Q: The target is a flavin reductase from Micromonosporaceae.

Target: MPVFPTVAHQPKGNAAVSMHVPVHPVWTCAACGRPWPCPSRQRQLLAEYTDARVSLLVFLSACFVQACADFGTTPAGVLYRRFLAWPHEMPIDPDR

Starting antibody Fv: VH: EVQLQQSGAELVKPGASVKLSCTASGFTFTIPQMHWVKQRPEKGLEWIGRIRLKHGKTKYDPKFQDKATITADTSSNTAYLQLSSLTSEDTAVYYCAGTHYLELDYWGQGTTLTVSS VL: DIQMTQSPASLSASVGETVTITCRASGNIKKWLAWYQQKQGKSPQLLVYNSDELEDGVPSRFSGSGSGTQYSLKINSLQPEDFGSYYCQHYYYSPLTFGGGTKLEIK

Structure prediction before any mutation:
């Protein structure tokens, strides 16, 4: 019955591009092994949440809460800087 | 996977105008910006300008401000580069490039424009 | 406007060598610089962003460094597929100018 999508659904882009998603509960990036959100994920998130800074921070806050639970003993200020402070450290869009 | 497909090669006469296109596909989100880059034979890359796809806001290098007009149709994920009053100096390959944020992550295949009598 | 001065304009090297390409900005661009590779007849491809971050899929023999006005791209153990032209570009403020390019040729 089901006809699997054949080559018509295979845009070839970067086949090695991995999802830069967190590996729970350690919060390393599945693609590059760096602490999540890695630099690649940070710029992806800025693109996904263009002109939606509040929505981005809501999403990151949920990640922050989960990470606080997963790490247990890591000071909340360290996790805050990692999950919530980085968007303010990125360059200002030069075309503002 | 994100792909940028540009329109085909153009051969045009001096004084005419041309409109090149660049269509983005394969994303889970709208590319925030589309940029246009000129490369003349044996020359380097020159940034022409960009458009923010959501709002249509543009910025140009002053060198191209009277030559180039960048527009977009967000419903089709297509950006356009219109070049006016063509001269031989406009003969070049024109690339579109899309961004995650500010760096040029994705590049189209280029469109060759030849301006000849 | 910030001008990017890239050097050398051309470079010949053998497979296995280490090469370095430099860009100098006419003003402080605070690490907001990318490196692109363009192979003959192809579109440019992003190698490095934010001066020292490798794009996904770029071999670790490439590395970027620098801050302020001085930036470098280093290629360790040059491979045959590394031939082509290399460009820096800043994205600190408009216009987002490119360096003049470096053509890397095999000896």

A: Every structure and effect described here is a computed prediction, not a measurement.

Q: Light Tyr49, numbered sequentially along its chain, rests against target Pro39 and Arg43 and hydrogen-bonds to Ser40. Does light Y49I favour or disfavour binding?

A: It disfavours predicted binding, so the start remains the baseline. No reliable pose emerges, but isoleucine lacks the ring and hydroxyl that probably suit this site.

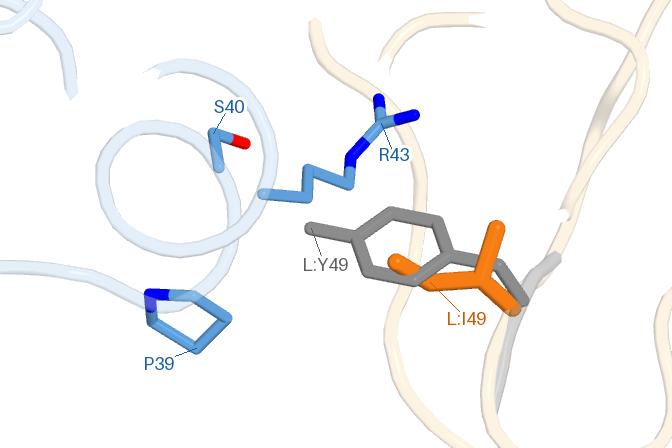
Light Y49I is overlaid on the earlier pose, with the old side chain gray, the new orange, and target Pro39, Ser40 and Arg43 blue. The close-ups each come from a single predicted structure, whose polar contacts are dashed; only those that persist from model to model count as bonds in the text.

Q: Heavy Tyr101 touches target Leu46 and Pro91, hydrogen-bonding to the latter's backbone. Does heavy Y101A + light Y49M retain, exceed or fall short of baseline binding?

A: It is predicted to fall short. The pose is uncertain, and either lost tyrosine could be responsible.

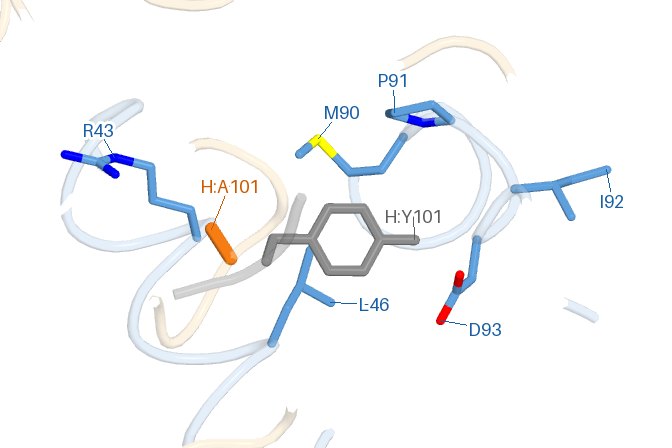
Heavy Y101A is overlaid on the earlier pose near target Leu46 and Pro91.

Q: Heavy Glu103 forms a salt bridge with target Arg43. Does heavy E103D + light Y49R hold on as well?

A: No, its predicted hold is weaker. Its placement is unclear, though a shorter acid and an added positive charge may both suit target Arg43 poorly.

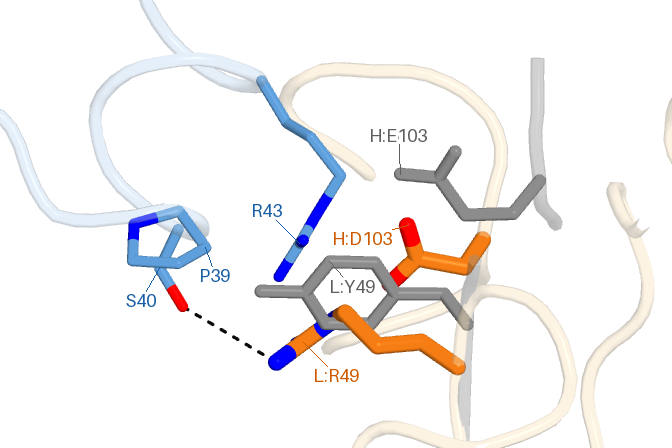
Heavy E103D + light Y49R appears with target Pro39, Ser40 and Arg43.

Q: Light Glu53 pairs with target Arg34 and touches Pro39, while light Leu96 grazes target Pro94. Would light E53D + L96F lose grip?

A: No, its modelled grip tightens, making it the baseline. Light Asp53 keeps both contacts, and light Phe96 meets target Asp93 in a shifted pose. The ring may fill space better, but neither mutation is isolated.

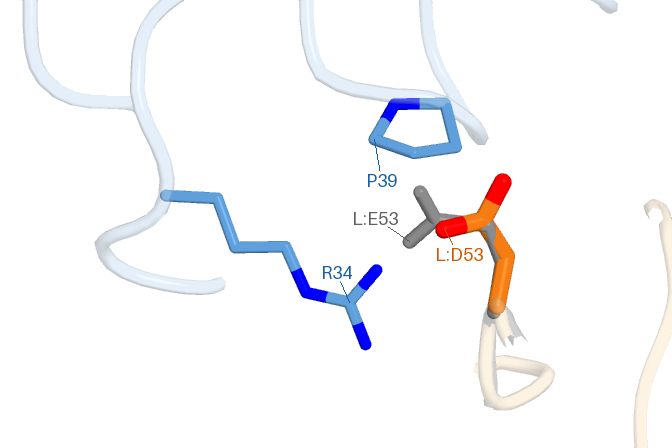
Light E53D appears with target Arg34 and Pro39, the old binder overlaid on the new pose.

Q: Heavy His100 lies against target Arg43 and Ala47; light Tyr93 has no lasting contact. Does heavy H100L + light Y93D bind less well?

A: No, it is predicted to bind better, and both mutations carry forward. Heavy Leu100 keeps those neighbours, light Asp93 brushes target Pro94, and a shift brings light Phe96 against that proline. Better nonpolar packing may contribute.

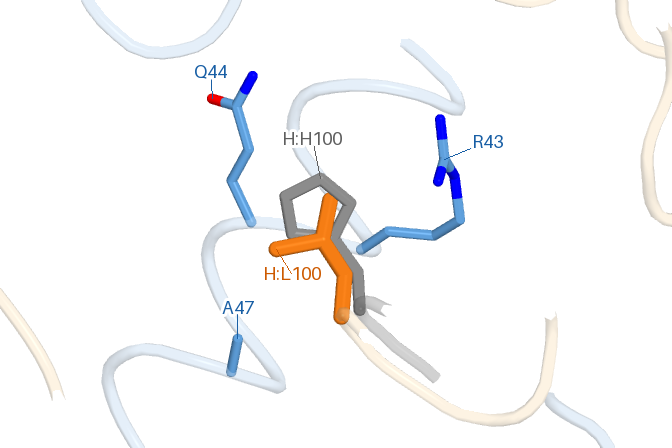
Heavy H100L is shown with target Arg43, Gln44 and Ala47.

Q: Light Tyr49 still bonds to the target's Ser40 backbone. Does light Y49W make the binder less effective?

A: Yes, less effective in the prediction. Tryptophan still covers target Pro39 and Arg43 but loses that bond, suggesting the hydroxyl matters.

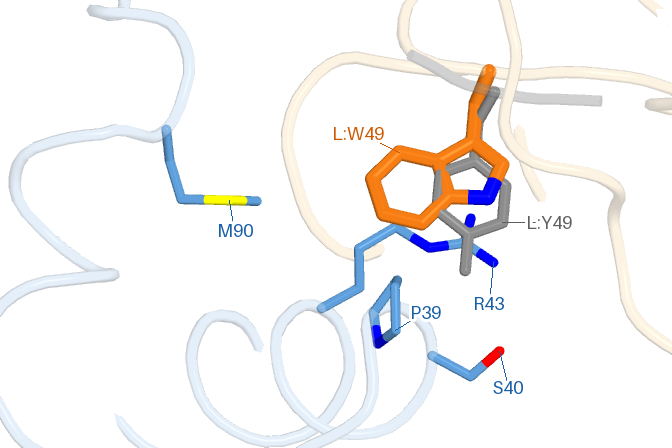
Light Y49W is shown with target Pro39, Ser40 and Arg43.

Q: In CDR-H3, heavy Leu100 contacts target Arg43 and Ala47, and heavy Leu102 contacts target Pro91 and Asp93. Does heavy L100K + L102P favour binding?

A: It strongly disfavours predicted binding, leaving no dependable pose. Lysine may repel target Arg43, and proline may distort the loop.

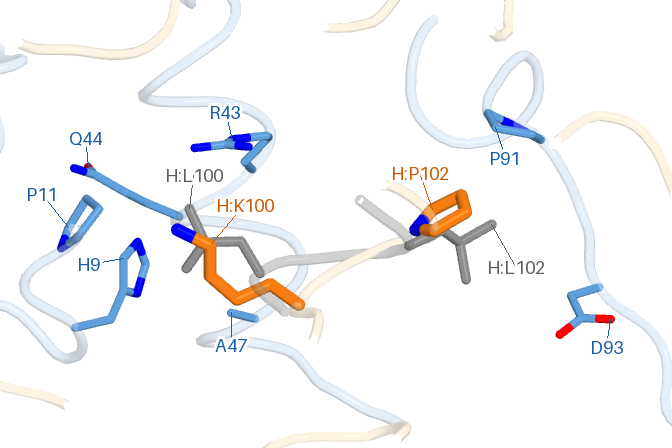
Heavy L100K + L102P appears with target Arg43, Ala47, Pro91 and Asp93.

Q: Heavy His55 hydrogen-bonds to target Asp51, and light Tyr91 leans on target Pro91. Does heavy H55Y + light Y91W retain baseline binding?

A: Computed binding falls far short. Heavy Tyr55 keeps the bond, but light Trp91 only skims target Pro94. The pose shifts and heavy Glu103 loses target Arg43, perhaps because the added bulk fits poorly.

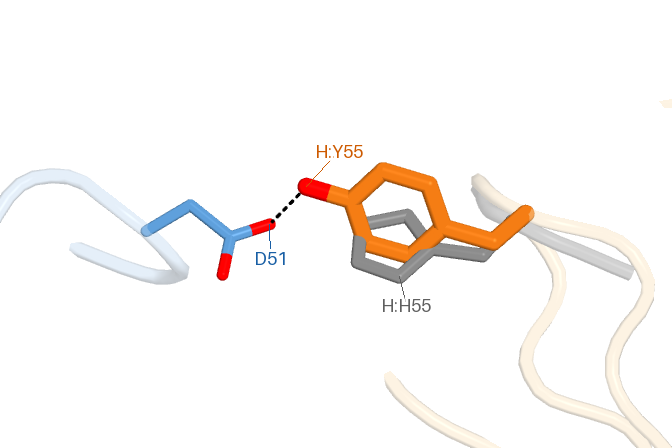
Heavy H55Y is shown with target Asp51.

Q: Heavy Phe29 and Leu100 both touch target Ala47. Does heavy F29G + L100V hold on as well?

A: No, it is expected to hold less well. Glycine makes no stable contact, and valine meets target Arg43 and Gln44. Uncovering target Ala47, which heavy Pro32 also leaves, is a plausible cost.

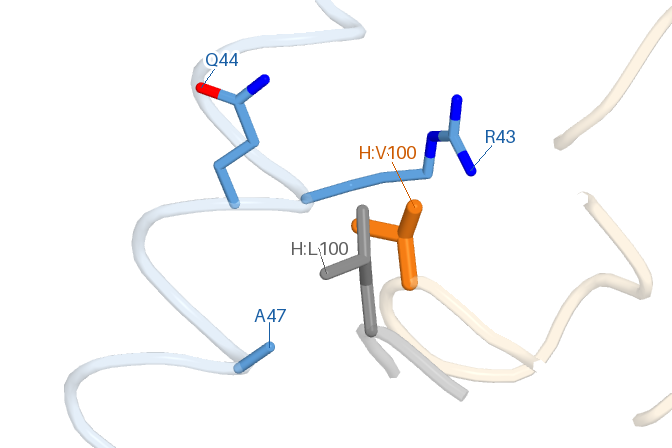
Heavy L100V appears with target Arg43, Gln44 and Ala47.

Q: Light Asp56 touches target Ala16 and hydrogen-bonds to His20 and Ser40. Would light D56W loosen the grip?

A: No, the predicted grip stays about the same, and the baseline stands. Tryptophan's packing against target His20 and Cys32 may offset the lost bonds.

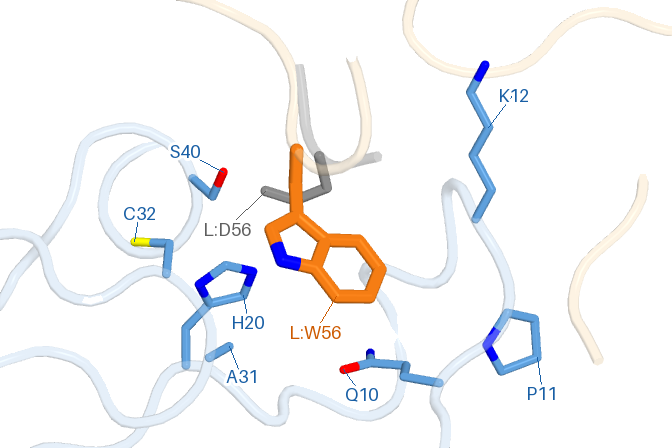
Light D56W appears with target His20, Cys32 and Ser40.

Q: Heavy Phe29 sits on target Ala47, and heavy Leu102 on target Pro91 and Asp93. Does heavy F29L + L102G bind less well?

A: Yes, far less well as modelled. The pose moves and neither new residue keeps a steady contact, so lost packing is the likely cause.

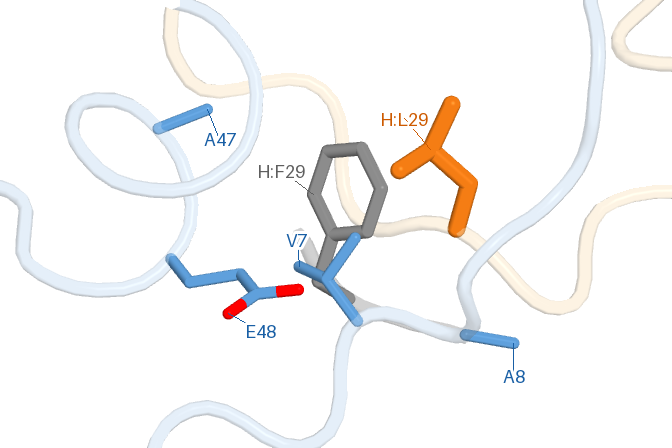
Heavy F29L is shown with target Ala47 and Glu48.

Q: Heavy Tyr106 grazes target Asn14 and Val17, while light Tyr49 engages target Pro39, Ser40 and Arg43. Is heavy Y106G + light Y49L less effective?

A: Yes, it is predicted to be much less effective. Glycine has no lasting contact, and leucine keeps only target Arg43. Losing target Pro39 and Ser40 probably hurts, and glycine may also loosen its loop.

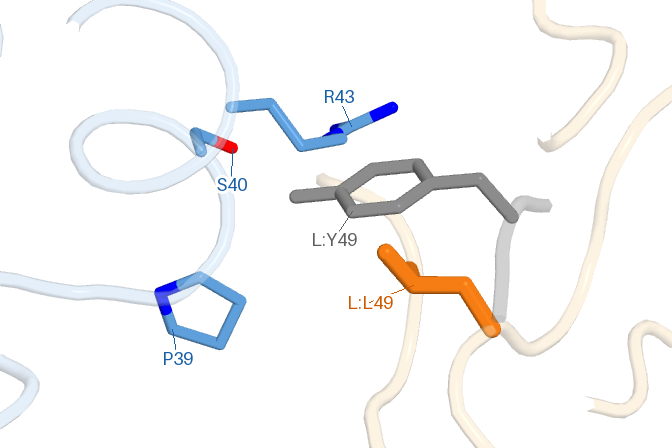
Light Y49L appears with target Pro39, Ser40 and Arg43.

Q: Heavy Tyr101 now touches target Leu46, Met90 and Pro91, keeping its backbone bond. Does heavy Y101V favour or disfavour binding?

A: It favours predicted binding and becomes the baseline. Valine gives up the bond and nestles against target Arg43, Leu46 and Pro91, while heavy Arg52 moves its salt bridge from target Asp93 to Asp95. A compact, branched side chain seems to fit better.

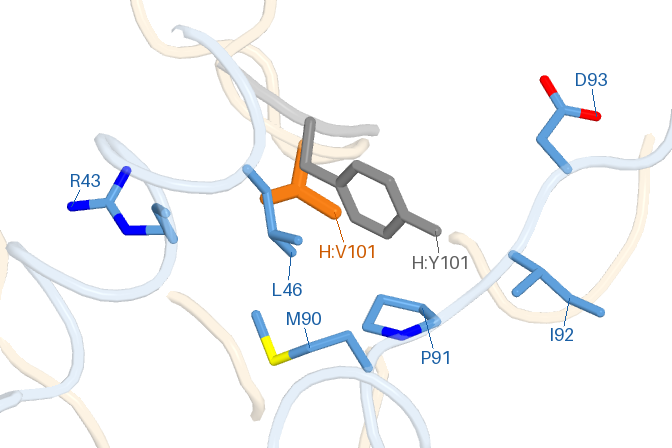
Heavy Y101V appears with target Arg43, Leu46, Met90 and Pro91.

Q: Heavy Gln33 hydrogen-bonds to target Asp93, and heavy Arg50 pairs with target Asp93 and Asp95. How does heavy Q33E + R50K compare with the baseline?

A: Its predicted binding falls short. Lysine keeps both salt bridges in a shifted pose, but glutamate brings a negative charge close to target Asp93, which probably repels it.

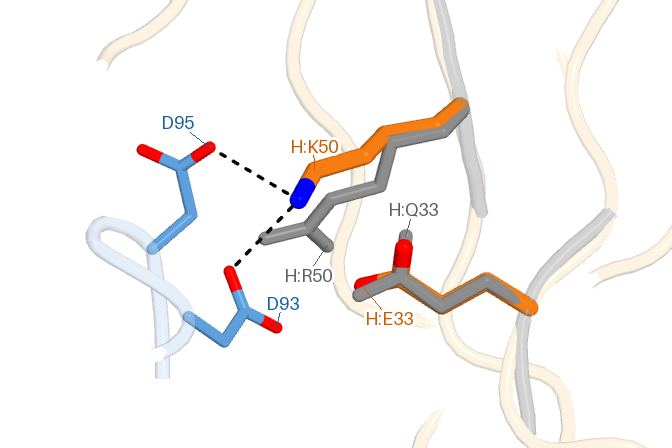
Heavy Q33E + R50K appears with target Asp93 and Asp95, the old binder overlaid on the new pose.

Q: Light Tyr49 now hydrogen-bonds to both target Ser40 and Arg43. On this baseline, does light Y49W hold on as well?

A: No, its computed hold is far weaker. Packing against target Pro39 and Arg43 survives but the hydrogen bonds vanish, again pointing to the hydroxyl.

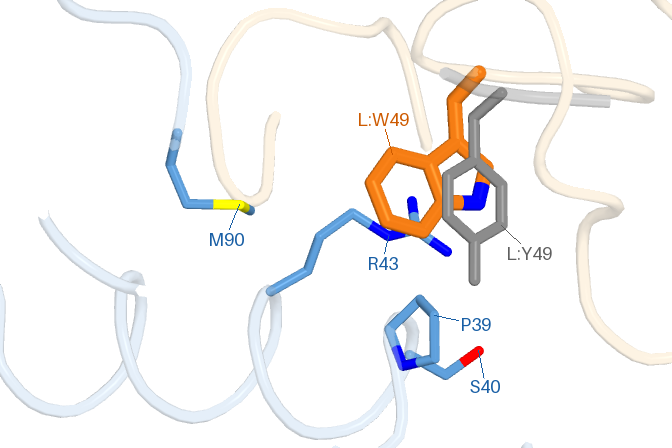
Light Y49W appears with target Pro39, Ser40, Arg43 and Met90.

Q: Heavy Phe29 contacts target Ala47 and Glu48; heavy Arg52 pairs with target Asp95 and bonds to the Asp93 backbone. Would heavy F29W + R52H lose grip?

A: Yes, its modelled grip loosens. Tryptophan keeps both contacts and histidine hydrogen-bonds to target Asp93, but the salt bridge is lost, as is the one from heavy Lys59 to target Asp93. Weaker charge pairing may explain the drop.

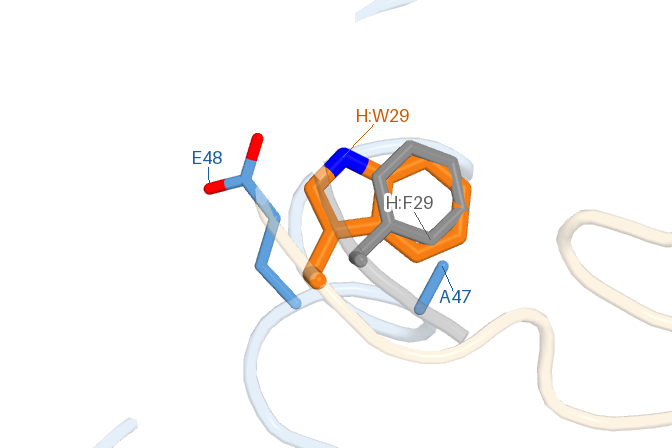
Heavy F29W is shown with target Ala47 and Glu48.

Q: Which design is best overall?

A: The one carrying heavy H100L + Y101V and light E53D + Y93D + L96F. It is predicted to bind far better than the start, with a confidently modelled interface.

Its sequence: VH: EVQLQQSGAELVKPGASVKLSCTASGFTFTIPQMHWVKQRPEKGLEWIGRIRLKHGKTKYDPKFQDKATITADTSSNTAYLQLSSLTSEDTAVYYCAGTLVLELDYWGQGTTLTVSS VL: DIQMTQSPASLSASVGETVTITCRASGNIKKWLAWYQQKQGKSPQLLVYNSDDLEDGVPSRFSGSGSGTQYSLKINSLQPEDFGSYYCQHYYDSPFTFGGGTKLEIK

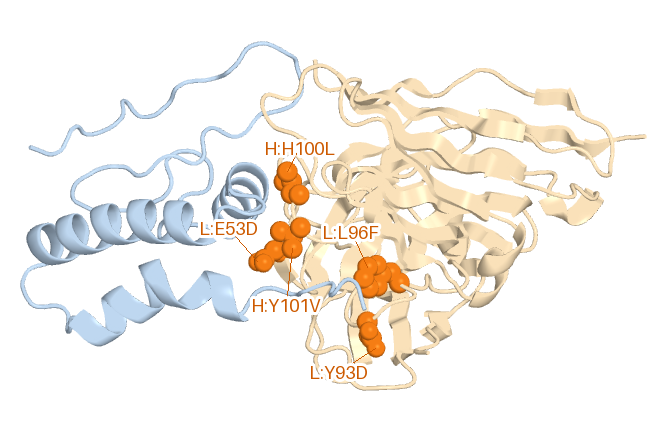
The final complex shows the target in pale blue and the binder in pale orange, with changed side chains as orange spheres.

Q: What does this target want from a binder?

A: The predictions favour tyrosine at light 49, with its ring against target Pro39 and Arg43 and its hydroxyl bonding to Ser40. The best design also surrounds target Arg43 with acids: heavy Glu103, heavy Asp105 and light Glu55. Target Asp93 and Asp95 meet the opposite charge in heavy Arg50, Arg52, Lys57 and Lys59, alongside neutral heavy Gln33.

For packing, they favour heavy Leu100, Val101 and Leu102 across the target's Arg43 to Ala47 helix and Pro91 loop, with aromatic rings at heavy 29 and light 96. Light 56 accepts aspartate or tryptophan.

They argue against replacing light Tyr49. Less certainly, since these mutations come in pairs, they disfavour acid at heavy 33, histidine at heavy 52, lysine at heavy 100, glycine or proline at heavy 102, smaller residues at heavy 29 and tryptophan at light 91.